A protein surface that mixes greasy side chains with charged ones poses a chemical problem: a binder must cover the former without stranding the latter away from water. The site considered here, on an SDR family NAD(P)-dependent oxidoreductase from Mesorhizobium, included a helix bearing I29, I33, T36 and E39, a strand bearing I91, and a stretch from K12 to K18. The binder was a nanobody, and both chains were numbered sequentially. All structures and outcomes were computed, and no binding was measured.

Target: MPYRDGTSSLSKFDLTGKTALVTGGARGIGLQIALTLQEAGAEIILTDADGVGLADVADRFPVKPQVYQLDVTASQSIRDLAGKIGSCPDILVNNAGVSRA

Starting design: QVQLQESGGGLVQAGGSLRLSCAASGSIESTILMGWYRQAPGKLRELVAAIVLGSIINYADSVKGRFTISRDNAKNTVYLQMNSLKAEDTAVYYCNALIRRGSGVRPYWGQGTQVTVSS

Co-folded model of the target and the binder:
Amino acid sequence: MPYRDGTSSLSKFDLTGKTALVTGGARGIGLQIALTLQEAGAEIILTDADGVGLADVADRFPVKPQVYQLDVTASQSIRDLAGKIGSCPDILVNNAGVSRA
Amino acid sequence: QVQLQESGGGLVQAGGSLRLSCAASGSIESTILMGWYRQAPGKLRELVAAIVLGSIINYADSVKGRFTISRDNAKNTVYLQMNSLKAEDTAVYYCNALIRRGSGVRPYWGQGTQVTVSS
């Protein structure tokens, strides 16, 4: 019945069982890519320095993503997140915004 | 093994145009994402434009209306047409691809090409 399911053109892009971390995901290109990757079956981890913005957009996902406030300018912050999750994501879309001095 | 080769960078006057190319040496049929990042001195690498799942195009707000990403599947090549260039566009531009290989997804990066916009 579901013609658009596992035999569609999306089957070669099937990300079921994959975890994708998208930084800068509260808005803009990061948010749009995160939504697209979820549509392909990925479990989304969404990060941004703007914790309020993350909470706001998380409810808009068909499947609620994990959200973490993260300052991508701090290498320690990224490593801290990896420690909490216990593994590296399968896919990293590192859309950083804040430069370091 | 896939290799990405960027070309088209260089020095250009503000208001000018450049076209970047990124040619892949292997099959990219299962490309989850192919696109362009840039990194200016002292800044983190930021995503500029991407083709996701073969057809869904997204741009950073800073380049919308000035930059156009496109793909020639027959040549395994992605282009970035950059118009109305500004000094703020000065950066090393990197091609990136996320490609499904077997049960995994693997990232590939080009070596980067310098774009310098003089005022």
């Amino acid at each position: 019945m579901p013609y658009r399911d596992g035999t569609s053109s999306l089957s070669k892009f099937d990300l079921t069982g994959k975890t994708a971390l998208v930084t800068g995901g509260a808005r803009g290109i990061g948010l749009q890519i995160a939504l697209t990757l979820q549509e392909a079956g990925a479990e989304i981890i969404l990060t941004d320095a703007d914790g309020v913005g993350l909470a706001d957009v998380a409810d808009r996902f068909p499947v609620k993503p994990q959200v973490y406030q993260l300052d991508v300018t701090a290498s320690q912050s990224i490593r801290d997140l990896a420690g909490k999750i216990g593994s590296c994501p399968d896919i990293l879309v590192n859309n950083a915004g804040v430069s370091r001095a | 093994q896939v290799q990405l080769q960027e070309s088209g960078g260089g020095l250009v006057q503000a208001g000018g145009s450049l076209r970047l190319s990124c040619a892949a040496s292997g099959s990219i049929e299962s490309t989850i994402l192919m696109g362009w990042y840039r990194q200016a001195p002292g800044k983190l690498r930021e995503l500029v434009a991407a083709i996701v799942l073969g057809s869904i195009i997204n741009y950073a707000d800073s380049v919308k209306g000035r930059f156009t990403i496109s793909r020639d599947n027959a040549k395994n090549t992605v282009y970035l047409q950059m118009n109305s260039l500004k000094a703020e566009d000065t950066a090393v531009y990197y091609c990136n691809a996320l490609i499904r290989r077997g049960s995994g997804v693997r990232p590939y990066w080009g070596q980067g090409t310098q774009v310098t916009v003089s005022s």

Each variant was made from the running best, initially the starting design, and compared with it.

## Variant 1

The binder changes were E29F, G54N, N58S and S103A. E29 had grazed target K12 and F13, G54 had grazed F13, N58 had rested on target I29, and the S103 backbone had hydrogen-bonded to target K18. The model indicated a weaker interface. The new residues kept similar contacts, with S58 also reaching target Q32, while binder L44 lost target A96. No single cause could be identified.

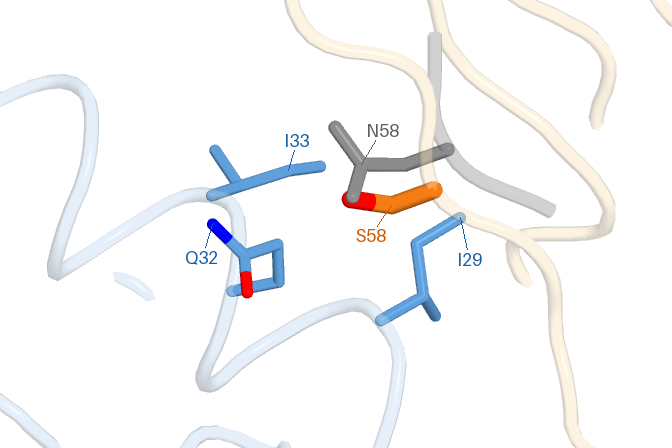
N58S near target I29, Q32 and I33, with the old side chain gray, the new one orange and target residues blue. Here and below, any dashes link polar atoms that lie close in one sampled model; a bond that most other predictions lack is treated as absent in the text.

## Variant 2

L53I altered a CDR2 leucine that had packed against target F13, T36 and A40. It was predicted to weaken binding. Isoleucine touched the same residues, so the contacts did not explain the loss; branching nearer the backbone may have fitted less well.

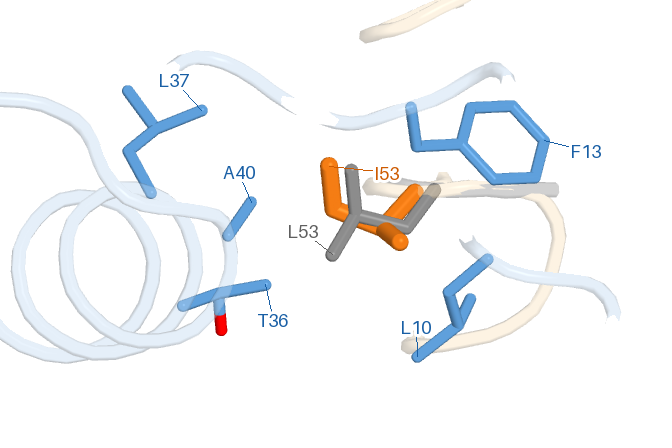
L53I near target F13, T36, L37 and A40.

## Variant 3

L33R replaced a CDR1 leucine that had lain against target I33. The predicted hold on the target became far looser. No reliable pose emerged, probably because a long, charged side chain was poorly suited to this nonpolar contact.

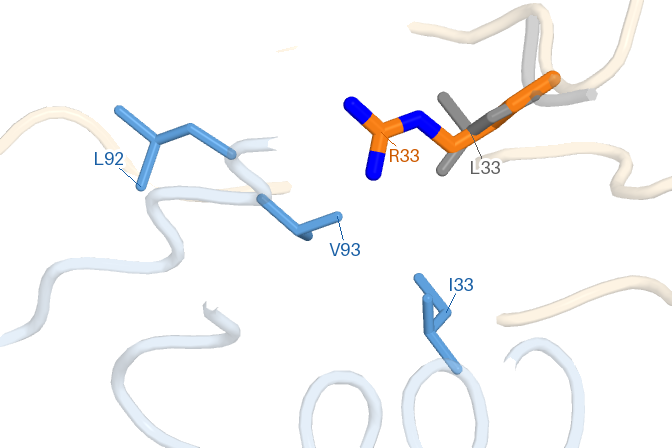
L33R, overlaid on the earlier pose, near target I33, L92 and V93.

## Variant 4

L98I and R101Q both fell in CDR3, where L98 had brushed target I91 and V93 and R101 had lacked a steady contact. The computed verdict was an improved binder, and both changes were carried forward. I98 packed against target I91, binder S30 gained target F13, and Q101 remained unengaged. A closer nonpolar fit at 98 was a plausible reason, although neither change was tested alone.

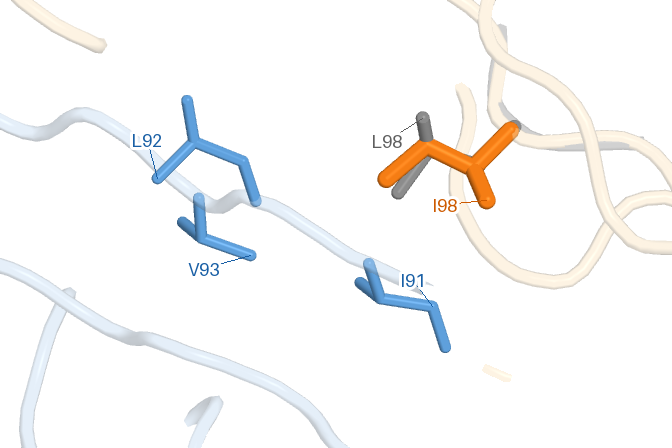
L98I near target I91, L92 and V93.

## Variant 5

L53P removed the leucine that had covered target F13, T36 and A40. Placed in the running best, it shifted predicted binding very unfavorably. The model settled on no dependable pose. Proline lacked leucine's reach and may also have distorted CDR2.

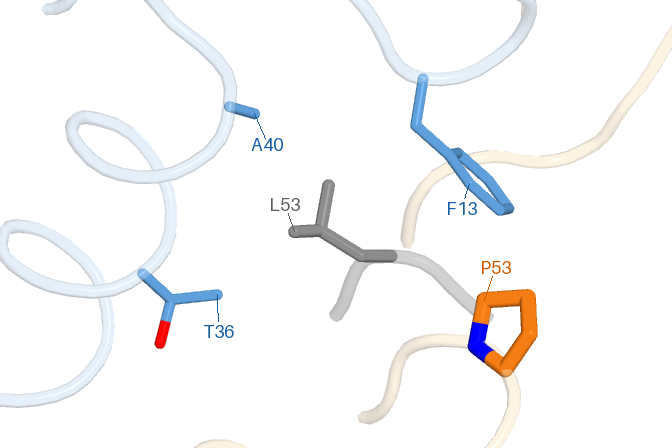
L53P, overlaid on the earlier pose, near target F13, T36 and A40.

## Variant 6

N58F replaced a CDR2 asparagine that had contacted target I29 and I33. As modelled, it appeared to leave binding about the same, and it was not retained. The ring extended along the helix to target Q32 and T36, and binder Y37 gained target N94. Binder V52 lost target T36, however, which may have offset the wider coverage.

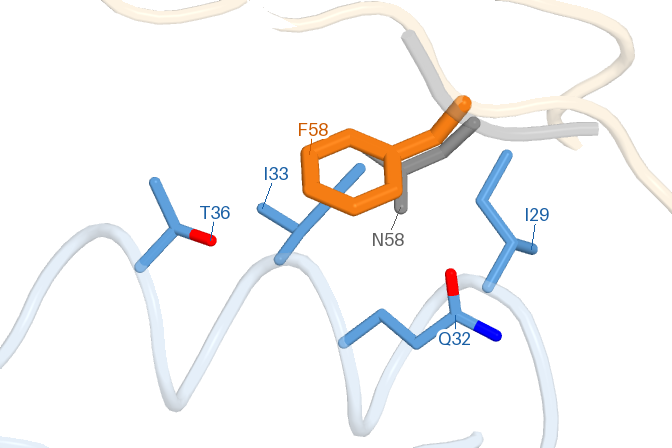
N58F near target I29, Q32, I33 and T36.

## Variant 7

L53Q put an amide in place of the leucine on target F13, T36 and A40. The model indicated a much weaker interface. Glutamine stayed against F13 and hydrogen-bonded to its backbone, but lost T36 and A40. The polar bond apparently could not repay the missing nonpolar packing.

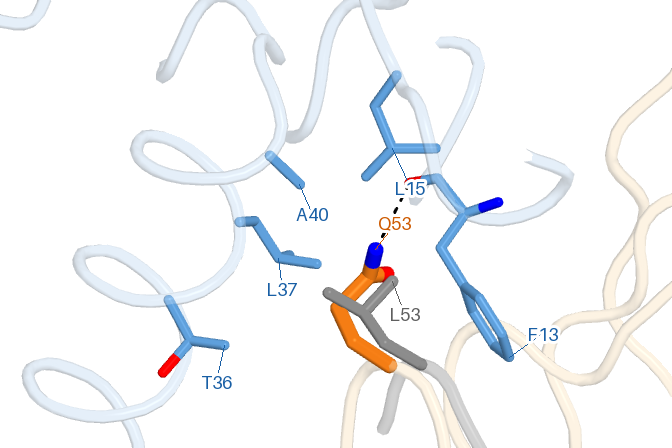
L53Q near target F13, L15, T36, L37 and A40.

## Variant 8

I56R replaced a CDR2 isoleucine that had rested on target T36. It was predicted to weaken binding greatly. No trustworthy pose was obtained, leaving the cause uncertain; with these neighbors, arginine may not have made up for the isoleucine's packing.

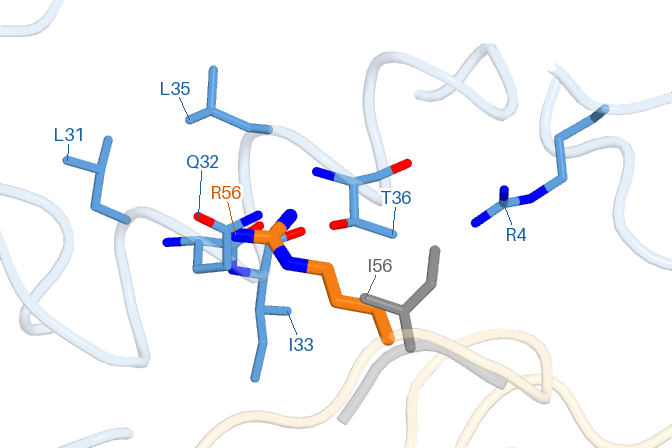
I56R, overlaid on the earlier pose, near target Q32, I33, L35 and T36.

## Variant 9

V105I enlarged a CDR3 valine that had packed against target I91. The predicted hold became tighter, and this variant became the running best. Isoleucine kept I91 and also reached target K18. Its extra carbon probably filled space beside the lysine's aliphatic stem.

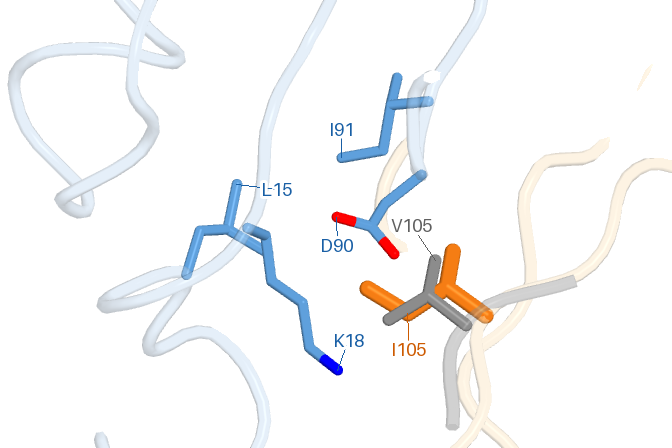
V105I near target L15, K18, D90 and I91.

## Variant 10

The binder received N58L, I98L, R100G and I105W. N58 had touched target I29 and I33, I98 target I91, and I105 target K18 and I91; R100 had hydrogen-bonded to the backbone of target K12 and D14. The computed verdict was a severely impaired binder. L58 added target Q32 and W105 added target L15, but L98 only skimmed the strand, G100 made no steady contact, and binder S30 lost target K12 and F13. Those losses probably outweighed the gains, though blame could not be apportioned.

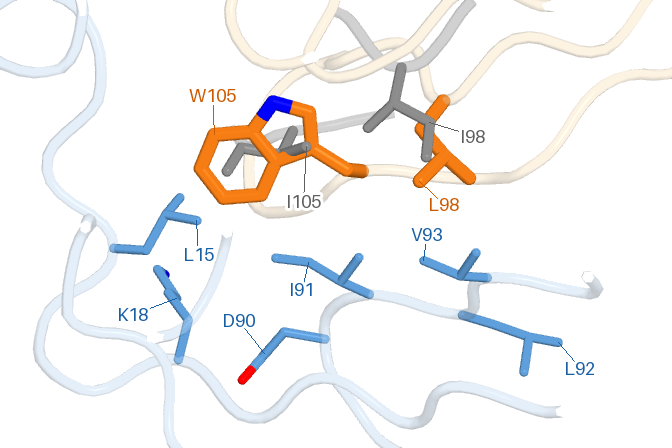
I105W and I98L near target L15, K18, I91, L92 and V93.

## Variant 11

E29G, S30N, I56R and N58F were combined in the binder. E29 had grazed target K12, and S30 had packed against target K12 and F13 with a hydrogen bond to the K12 backbone. I56 had touched target T36, and N58 target I29 and I33. Placed in the running best, the set shifted predicted binding favorably, and all four changes were kept.

R56 retained T36 and formed a salt bridge with target E39, while F58 spanned target I29, Q32, I33 and T36. G29 and N30 made only glancing contacts, and binder I32 exchanged target F13 for I91. On an earlier background, I56R alone had been strongly unfavorable and N58F alone neutral, so their effects seemed to depend on context. The ring may have supplied packing that let arginine settle, but the CDR1 changes or I105 could also have contributed.

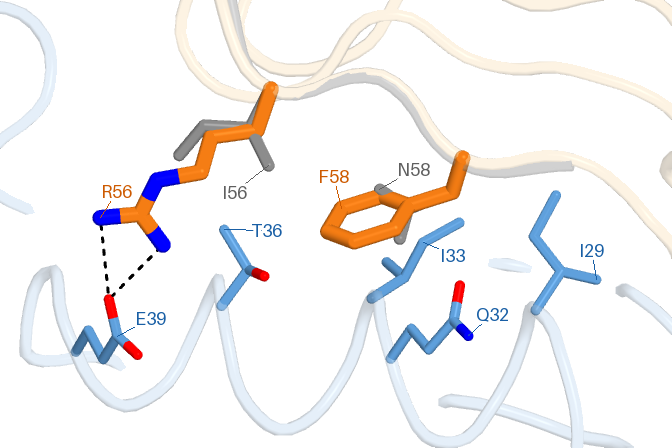
N58F and I56R near target I29, Q32, I33, T36 and E39.

## Variant 12

R56P and F58L replaced the binder arginine paired with target E39 and the ring lying along the same helix. As modelled, they appeared to impair binding severely. No credible pose remained. Loss of the salt bridge, reduced packing or a proline-distorted backbone could each have been responsible.

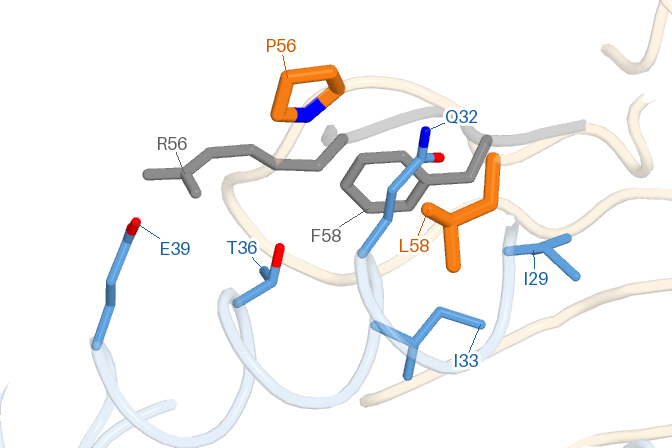
F58L and R56P, overlaid on the earlier pose, near target I29, Q32, I33, T36 and E39.

## Variant 13

I105K charged a binder position that had packed against target K18 and I91. The model indicated a far weaker interface. The pose shifted, K105 formed a salt bridge with target E39, and binder I32, L33 and L44 lost target I91, I33 and A96, respectively. Lysine was probably unwelcome between a nonpolar residue and another positive charge.

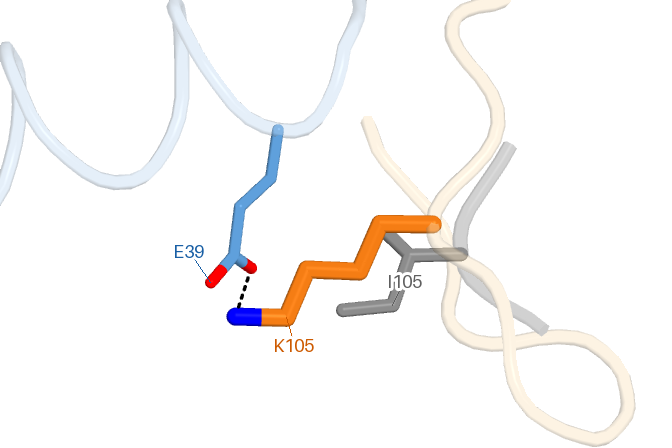
I105K and target E39, with the old binder overlaid on the new pose.

## Variant 14

N30L replaced a CDR1 asparagine that had only brushed target K12. It was predicted to leave binding essentially unchanged and was not adopted. Leucine packed against target K12 and F13, but binder I32 lost target I91 and R100 lost its bond to the target K12 backbone. These effects may have cancelled.

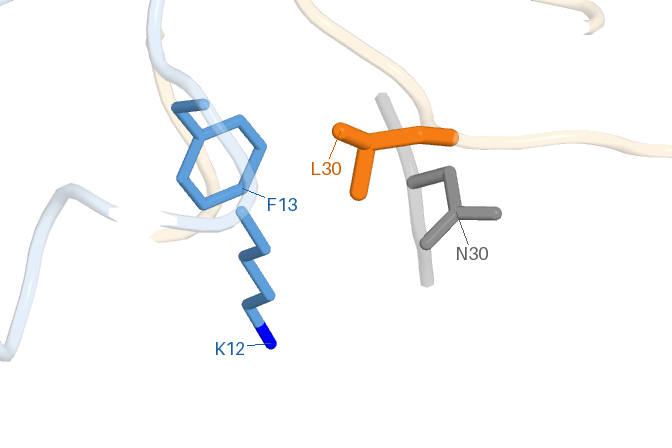
N30L near target K12 and F13.

## Variant 15

The binder changes were G54V, Y59M, R100Q and S103F. G54 had grazed target F13 and Y59 target I29; R100 had bonded to the target backbone at K12 and D14, and the S103 backbone to target K18. The predicted hold became much looser. V54 packed against F13, M59 still grazed I29 and F103 kept the backbone bond, but Q100 merely brushed K18 and binder L47 lost target N95. The missing hydrogen bonds from R100 and L47 offered a likely, though unisolated, explanation.

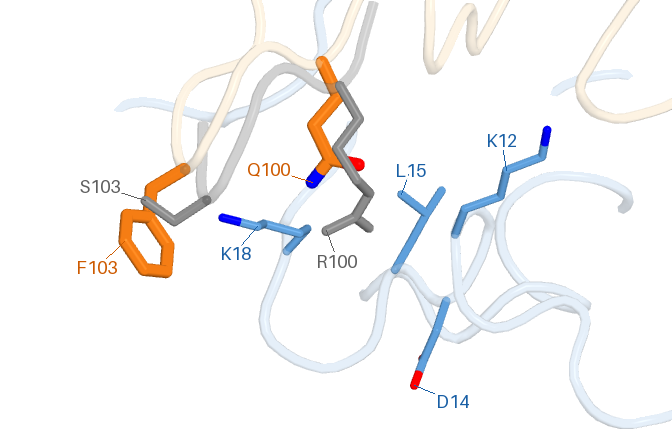
R100Q and S103F near target K12, D14, L15 and K18.

## Variant 16

A50G, L53Y, G54S and S103L were made together in the binder. A50 had skimmed target I29 and I33, L53 had covered target F13, T36 and A40, G54 had grazed F13, and S103 had bonded to target K18 through its backbone. The computed verdict was a greatly impaired binder. L103 kept that bond, but G50 skimmed only I29, Y53 retained only F13 and S54 had no steady contact. Binder V52 and R56 also lost target I33 and T36, respectively. An oversized tyrosine may have lifted CDR2 from the helix, although the other changes confounded this reading.

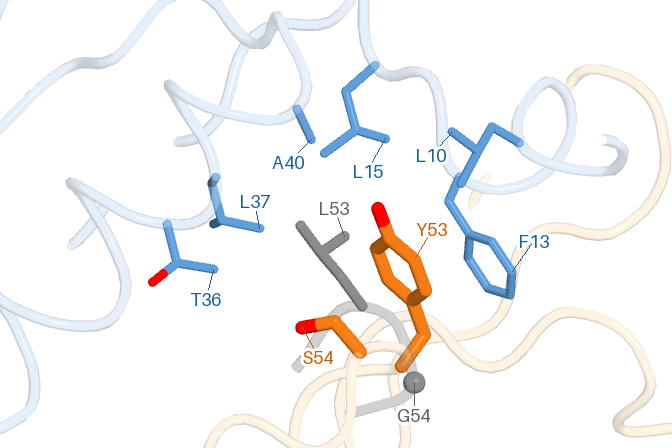
L53Y and G54S near target F13, L15, T36, L37 and A40.

## Variant 17

Y59L replaced a CDR2 tyrosine that had only lightly touched target I29. Placed in the running best, it shifted predicted binding very unfavorably. The binder adopted another pose, in which L59 had no steady contact. So slight an original contact did not explain the result; tyrosine may have supported the binder's own conformation.

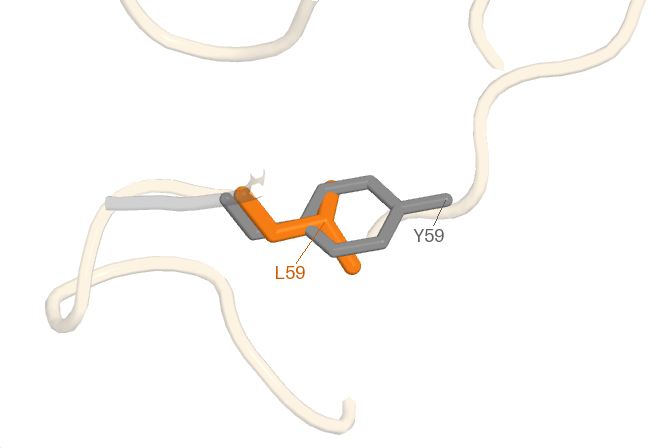
Y59L, with the old binder overlaid on the new pose and no target residue close enough to draw.

## Variant 18

V52F and I98F enlarged binder residues that had packed against target I33 and T36, and against target I91, respectively. As modelled, the pair appeared to impair binding greatly. In a different pose, F52 spread over the helix and F98 left I91 for target I29, I33 and N95. One or both rings were probably too bulky for the original arrangement.

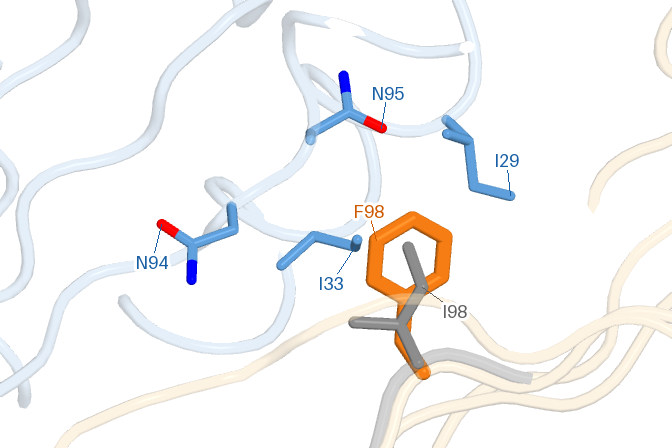
I98F near target I29, I33, N94 and N95, with the old binder overlaid on the new pose.

## Variant 19

I32R replaced a CDR1 isoleucine that had lain against target L15 and I91. The model indicated a weaker interface. The pose changed, and R32 formed a salt bridge with target E39. As with I105K, the charge seemed to have found a partner at the expense of nonpolar packing.

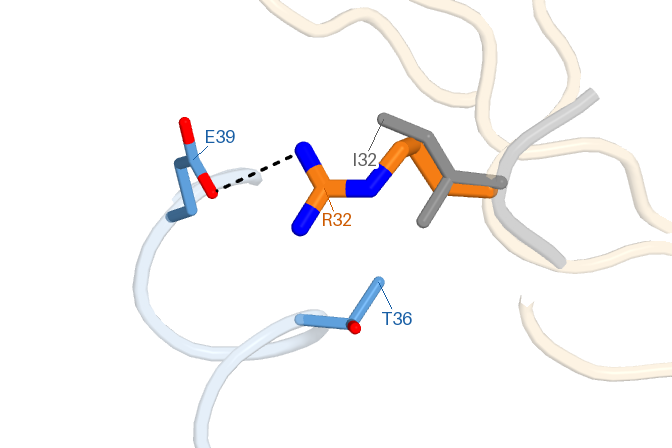
I32R near target T36 and E39, with the old binder overlaid on the new pose.

## The resulting design

Variant 11 was the best overall, carrying E29G, S30N, I56R, N58F, L98I, R101Q and V105I. It was predicted to bind far better than the starting design, with a confidently modelled interface.

Final design: QVQLQESGGGLVQAGGSLRLSCAASGSIGNTILMGWYRQAPGKLRELVAAIVLGSRIFYADSVKGRFTISRDNAKNTVYLQMNSLKAEDTAVYYCNAIIRQGSGIRPYWGQGTQVTVSS

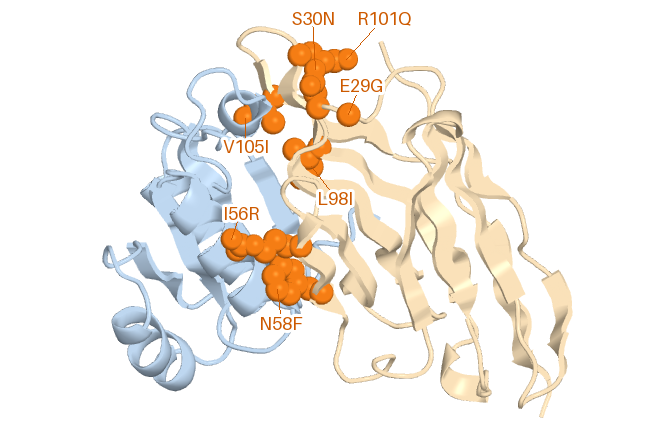
The final complex, with the target pale blue, the binder pale orange and side chains differing from the start as orange spheres.

The predictions favored closely fitted aliphatic side chains at the core: binder L33 and V52 on target I33, L53 across target F13, T36 and A40, and isoleucines at binder 32, 98 and 105 around target I91. Position 53 was especially selective, disfavoring even isoleucine. Along the helix, the favored design paired F58 with R56 and its bridge to target E39, although neither change had helped alone.

Around this core, the best model kept binder R100 bonded to the target backbone at K12 and D14, together with main-chain hydrogen bonds from binder R45, L47 and 103 to target G97, N95 and K18, respectively. Binder Y59 appeared worth preserving despite its slight contact, whereas position 30 tolerated leucine. The predictions disfavored positive charges at binder 32, 33 and 105, proline or glutamine at 53, and paired aromatic rings at 52 and 98. Added contacts and salt bridges were not favored when they displaced the existing nonpolar fit.